The target is an HTH cro/C1-type domain-containing protein from Pseudomonadota, and the sequence used here may represent one domain of it.

Target sequence: MARRTVFTRQADGAVLRRIVRADGTVERKQHIPAKQWEIAAARAGTGLSQERFARLLGVSKRTLQEWEQGRKRPSGAARVLLKIAARQPEVLLKYAA

The binder is a nanobody, with the starting sequence: QVQLVESGGGSVQAGGSLRLSCAASGSISSLRTVGWFRQAPGKEREGVAALNTREDMAYYANSVKGRFTVSLDNAKNTVYLQMNSLKPEDTALYYCAATRHDNLNYYLGDGWRYWGQGTQVTVSA

Predicted structure:
Amino acid sequence: MARRTVFTRQADGAVLRRIVRADGTVERKQHIPAKQWEIAAARAGTGLSQERFARLLGVSKRTLQEWEQGRKRPSGAARVLLKIAARQPEVLLKYAA
Amino acid sequence: QVQLVESGGGSVQAGGSLRLSCAASGSISSLRTVGWFRQAPGKEREGVAALNTREDMAYYANSVKGRFTVSLDNAKNTVYLQMNSLKPEDTALYYCAATRHDNLNYYLGDGWRYWGQGTQVTVSA
């Protein structure tokens, strides 16, 4: 059965993720806090895998995974790099080997 | 290279509807993320709605949820933005944008590679 993922940004910057079936039934809902969403969005904007993005940020793949899952928060330096990735990914991509 | 051309803008009374079209010069399926941004006078450009061409996925800003629908027609190589229940605050220049990879940063224009020239939407009270 065909399913569609729908993201809606909330007033507080969080994202509501819904899985919607073809008949319009909402099968699943997930609230994604704004900070968690921003991390995944920053990496997605670069097109890099978790492994390569973690290497670029100077952290382990597991650390990045924990950030994307909301179990840990990025450090101050990593937060700056994440902002650059979100706004100017081409700048970071020059240093991805 | 890809060129994006918007159409369907115009003037409408509050409560009305418009459908914007974004035609791509190349295959739109080669663009992973296609979306709509808008910029009203004196405001920052904001993401309105987006979709992924490979996965059945859509994104909507809070201000347009329930009123706007983004859709893809691969055969016509076109992405649509159906705008219903229009309000004066929807008045803006609307841009189609795209990139070749997943882009979850739907609310900021950064990281989007291809941009149309924009189409004006004006909603009068």

The site has two parts: a strand running from target R3 to Q10, and a largely helical surface that includes W37, A41, A44 and residues A86 to E90. Both chains are numbered sequentially, without an antibody numbering scheme. All structures and binding effects described here are predicted, not measured.

In the starting design, binder residues 56 to 60, in CDR2 and the adjoining framework, lie along the target strand and form backbone hydrogen bonds with T5, F7 and R9. CDR3 meets the helices, where binder L104 rests against target W37, A40, A41 and A44.

## Mutant 1: Y59L and L104V

Y59L with L104V leaves computed binding about the same, and the starting design is retained. In CDR2, leucine keeps the tyrosine's contact with target F7 and adds T8 and R9. In CDR3, the shorter valine gives up both the helical packing and a backbone hydrogen bond to target W37. A gain at one position may offset a loss at the other.

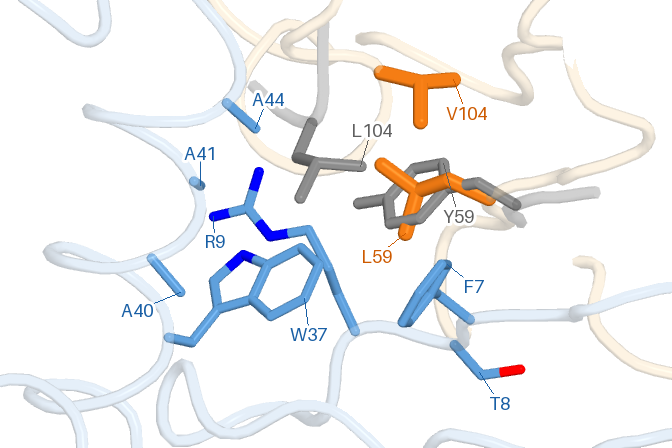
L104V and Y59L near target F7, T8, R9, W37, A40, A41 and A44, with old side chains in gray, new ones in orange and target residues in blue. In every panel, a dashed line is a polar contact in that particular model; the description keeps to bonds found in a majority of the models.

## Mutant 2: A58M and Y59D

Together, A58M and Y59D are expected to reduce affinity greatly. Binder A58 originally pairs with the backbone of target T5 and F7, while Y59 lies against F7. The mutant cannot be placed reliably, so its contacts are unknown. Added bulk at 58 or a charge beside the phenyl ring could disturb the pairing.

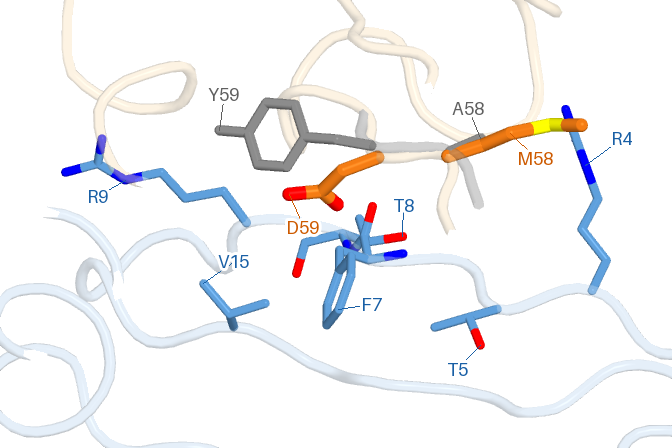
A58M and Y59D laid onto the earlier pose, near target R4, T5, F7 and R9.

## Mutant 3: A58T and D102V

With A58T and D102V, computed binding goes up sharply, and this mutant becomes the best design so far. T58 keeps both backbone bonds but no longer packs against target R4, which also loses its salt bridge to binder D56. V102 only grazes target A44 and G45, while binder Y107 gains contact with W37. The contacts alone do not explain so large a gain. Threonine's preference for strands may contribute, as may removing a charge beside the nonpolar A44.

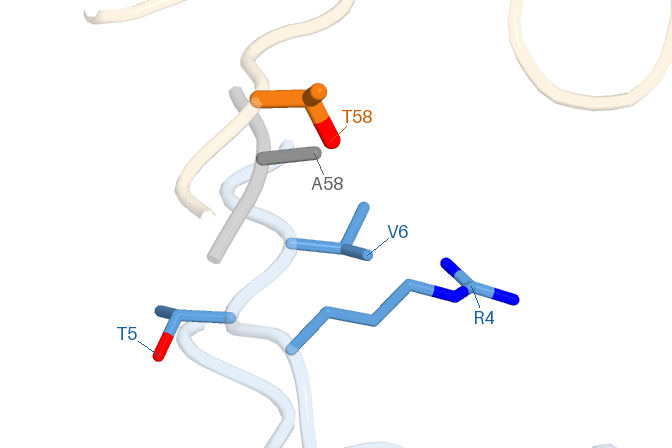
A58T beside target R4, T5 and V6.

## Mutant 4: D56L and L104I

The pair D56L and L104I is strongly disfavored by the calculation. Beforehand, D56 touches target R4 and bonds to the T5 backbone, and L104 sits against W37, A41 and A44. No dependable pose emerges afterward. Losing a negative charge near arginine, or moving a side-chain branch closer to the CDR3 backbone, could be responsible.

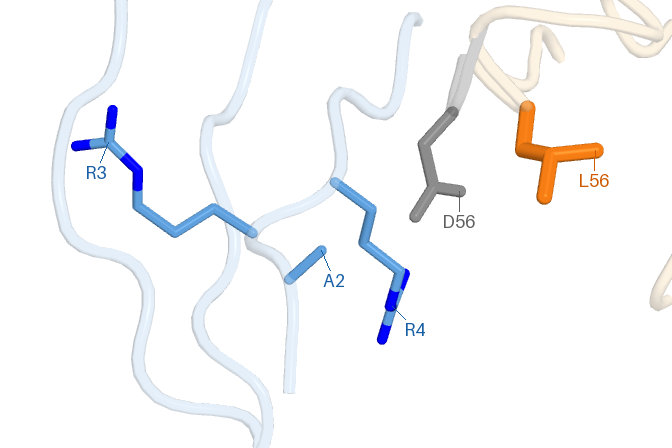
D56L superimposed on the earlier pose, with target A2, R3 and R4.

## Mutant 5: Y59Q and L108Q

The mutant carrying Y59Q and L108Q underperforms in silico. Y59 now contacts target F7 and R9, whereas glutamine reaches only F7. Position 108 merely brushes target R87 in either form. Elsewhere, binder Y106 gains contact with R9 and Y107 loses W37. A broad aromatic ring plausibly covers this part of the strand better than a flexible amide.

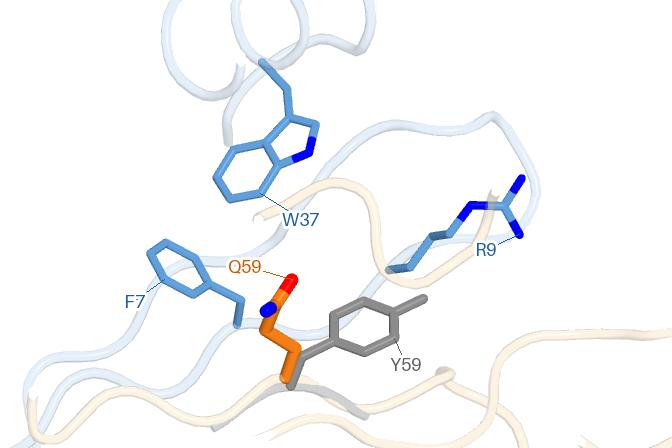
Y59Q with target F7, R9 and W37.

## Mutant 6: T58L and R113K

Combining T58L with R113K is expected to hurt binding. Leucine preserves the backbone bonds and adds contacts with target R4 and V6, but binder D56 loses its packing against R4. In CDR3, lysine fails to maintain the salt bridge from R113 to target E90. Either loss could outweigh the added packing.

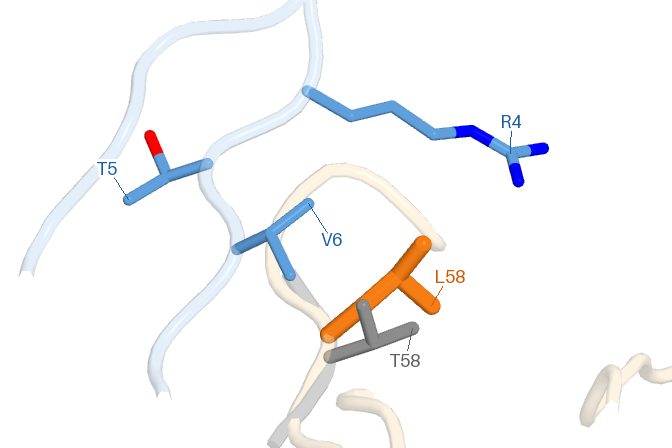
T58L alongside target R4, T5 and V6.

## Mutant 7: T58L and H101Y

When T58L is paired with H101Y, computed binding goes down. L58 again contacts target R4 while binder D56 ceases to, suggesting that leucine crowds this end of the strand. In CDR3, tyrosine retains target P89 but loses the histidine's contact with G45 and its hydrogen bond to the A86 backbone.

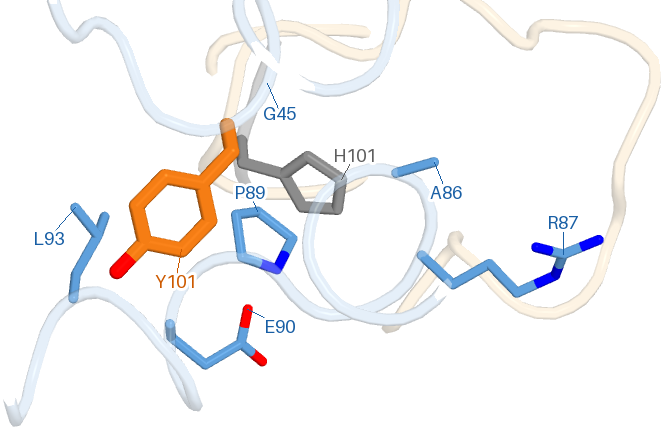
H101Y among target G45, A86, R87, P89 and E90.

## Mutant 8: L108W and D110E

L108W and D110E, both in CDR3, are together expected to reduce affinity. Glutamate preserves the aspartate's salt bridge to target R87, and tryptophan exchanges a marginal contact with R87 for one with R9. Binder D56 and Y107 lose their packing against R4 and W37, respectively, so the larger side chains may unsettle the wider interface.

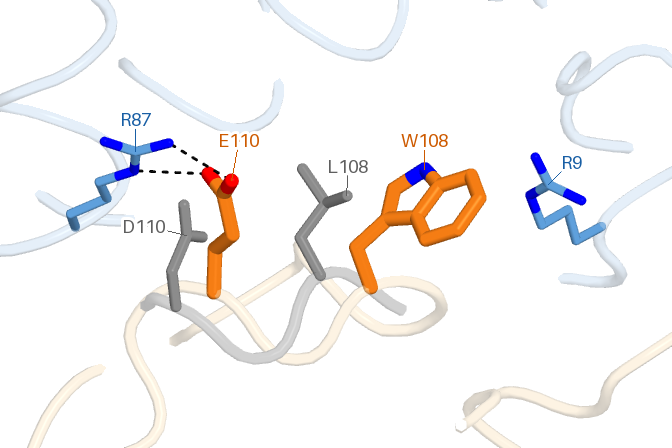
D110E and L108W with target R9 and R87.

## Mutant 9: D56T and V102T

Introducing D56T and V102T gives a mutant that the calculation disfavors. T56 keeps the backbone bond to target T5 but loses R4, and binder Y60 and N62 lose their backbone bonds to R9. T102 makes fuller contact with target A44 than valine does, which apparently cannot compensate for the shortened strand pairing.

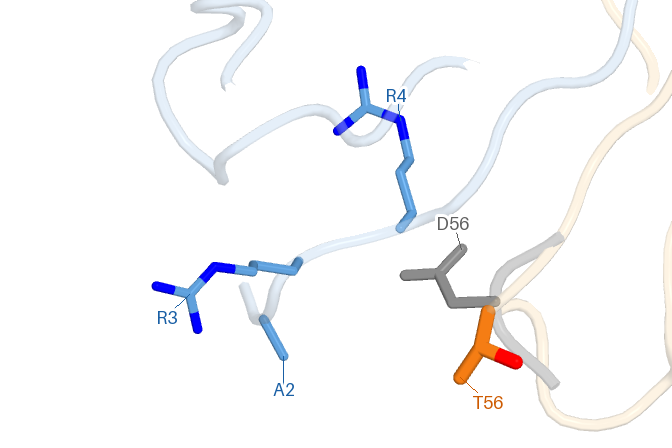
D56T near target A2, R3 and R4.

## Mutant 10: N103I and D110P

N103I with D110P underperforms in silico. Isoleucine loses a faint contact with target A86, and proline trades the R87 salt bridge for packing against Q88. Binder L104 also loses its hold on W37, and H101 on P89, despite new contacts from binder Y59, N62 and K65. Proline's restricted backbone may reshape CDR3.

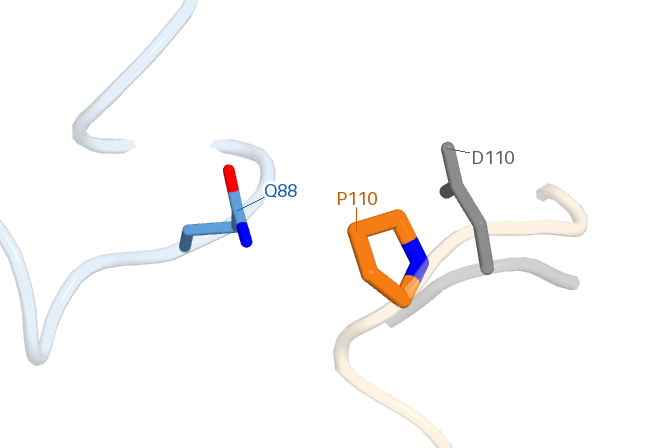
D110P near target Q88, with the old binder laid onto the new pose.

## Mutant 11: H101Y and D110P

The combination of H101Y and D110P is expected to hurt binding. Both positions keep their packing partners, target G45 and P89 for 101 and R87 for 110. However, the hydrogen bond to A86 and the salt bridge to R87 disappear, as does the contact of binder Y107 with W37. Packing alone seems a poor substitute for these polar interactions.

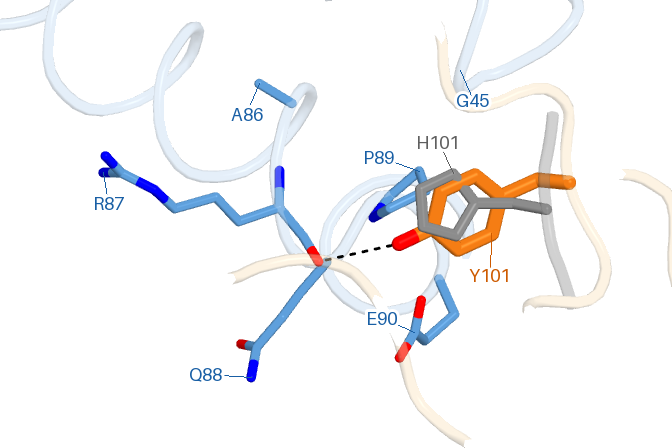
H101Y with target G45 and A86 through E90.

## Mutant 12: D56G and Y59T

After D56G and Y59T, computed binding goes down steeply. Glycine loses target R4 and the backbone bond to T5, while threonine keeps F7 but not R9. The binder shifts, breaking the hydrogen bond from L104 and the packing from Y107 to target W37. A more flexible CDR2 with smaller side chains may therefore also loosen CDR3.

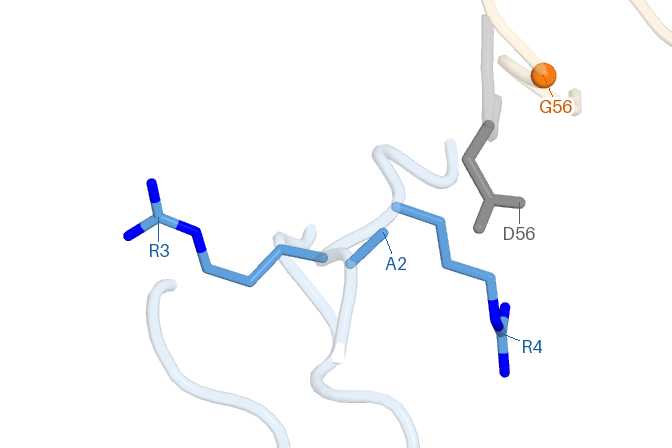
D56G beside target A2, R3 and R4.

## Mutant 13: Y106W and R113K

Y106W with R113K outperforms the best design so far in silico, and both changes are carried forward. The contacts offer no clear reason. Y106 packs against target W37, whereas tryptophan only skims R9, and K113 again loses the E90 salt bridge. Binder Y59 gains contact with W37 as Y107 loses it, so rearranged aromatic packing is one possibility. R113K, also present in mutant 6, is evidently tolerable in this combination.

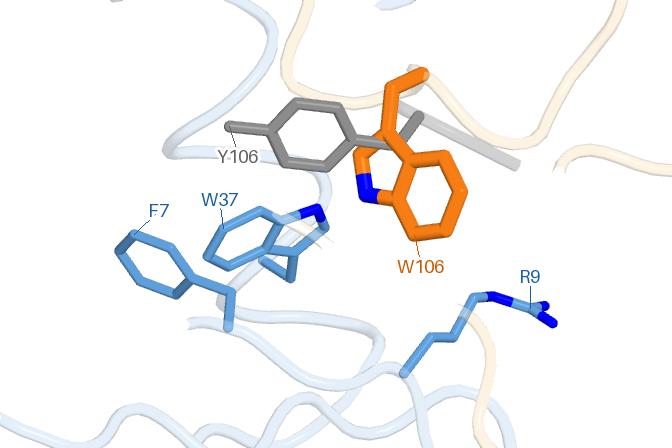
Y106W with target F7, R9 and W37.

## Mutant 14: H101M and W106Y

H101M, together with the reversion W106Y, is expected to reduce affinity. Methionine loses the bond to target A86 and the packing against P89, lying only loosely near G45, T46 and G47. Binder Y106 and Y107 gain hydrogen bonds to R9, and N62 reaches Q10. The cost may come from removing the histidine, the tryptophan or both.

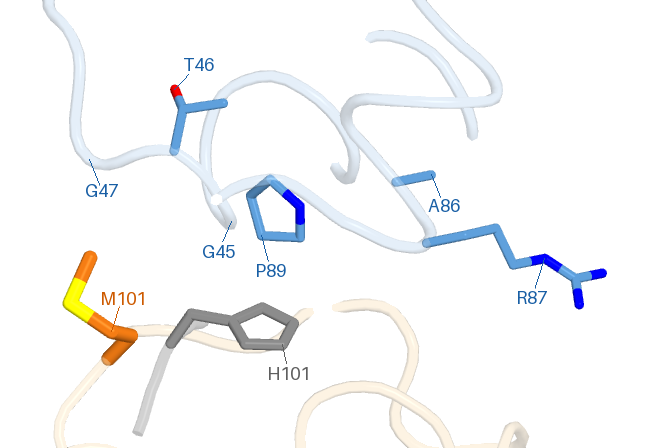
H101M near target G45, T46, G47, A86 and P89.

## Mutant 15: M57H and N105M

The pair M57H and N105M is favored by the calculation and joins the best design so far. In CDR2, histidine adds target T5 to the existing F7 contact. In CDR3, the asparagine's glancing contacts give way to methionine packed against E38, A41 and A86, where a long nonpolar side chain may better fill the space between helices. Binder L108 now rests against R87, although D110 loses its salt bridge there. Neither change can be credited alone.

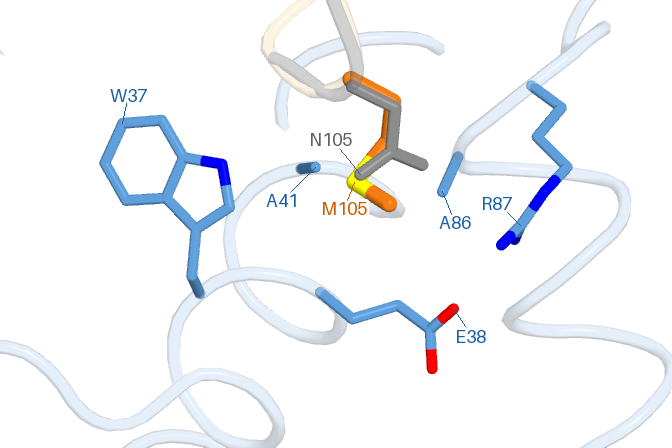
N105M among target W37, E38, A41, A86 and R87.

## Mutant 16: H57Y and H101Y

With H57Y and H101Y, computed binding goes down, so both histidines stay. Position 57 still contacts target T5 and F7, and 101 still contacts P89, leaving the decline unexplained by the contacts. The larger rings may simply fit less comfortably.

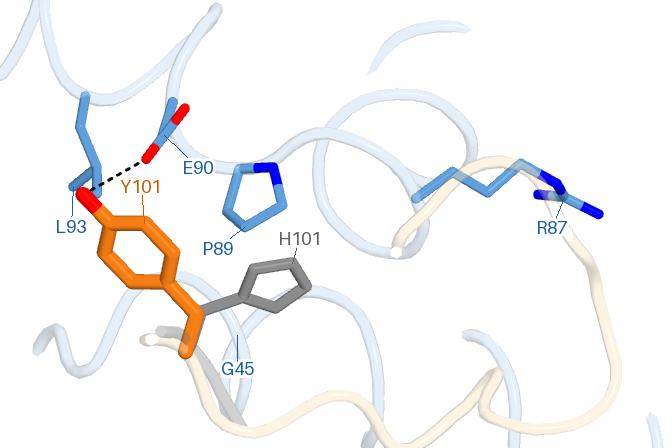
H101Y beside target G45, R87, P89, E90 and L93.

## The final design and the target's preferences

The best design overall is mutant 15, which carries M57H, A58T, D102V, N105M, Y106W and R113K. Its modelled interface is confident, and its predicted binding is far better than that of the starting design.

Final sequence: QVQLVESGGGSVQAGGSLRLSCAASGSISSLRTVGWFRQAPGKEREGVAALNTREDHTYYANSVKGRFTVSLDNAKNTVYLQMNSLKPEDTALYYCAATRHVNLMWYLGDGWKYWGQGTQVTVSA

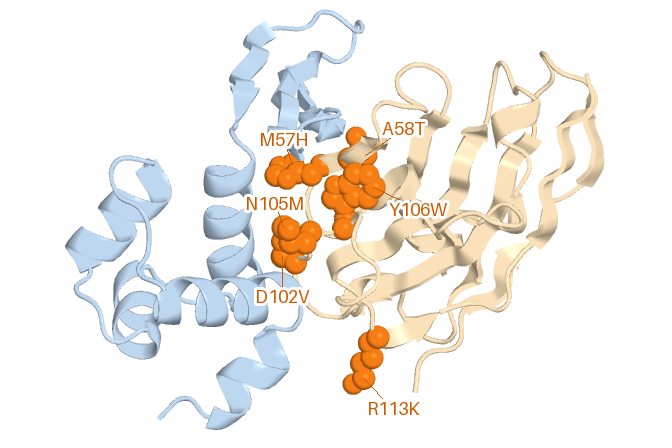
The final complex, with the target in pale blue, the binder in pale orange and side chains that differ from the start as orange spheres.

Along the target strand, the predictions favor backbone pairing from binder positions 56, 58, 60 and 62 to T5, F7 and R9. The preferred side chains are aspartate at 56 beside target R4, histidine at 57, a compact threonine at 58 and tyrosine at 59 against F7 and W37, although leucine may be tolerated there.

On the helices, they favor histidine at binder 101 against target P89, and nonpolar side chains at 102, 104 and 105 over W37, A41, A44 and A86. Tryptophan at binder 106 and aspartate at 110, the latter beside target R87, complete the preferred loop.

The predictions argue against leucine, threonine or glycine at 56, long side chains at 58, smaller polar residues at 59, tyrosine or methionine at 101, and proline at 110. Because every mutant carries two changes, these preferences remain inferences, best supported where several pairings agree, as at binder positions 56, 59 and 101.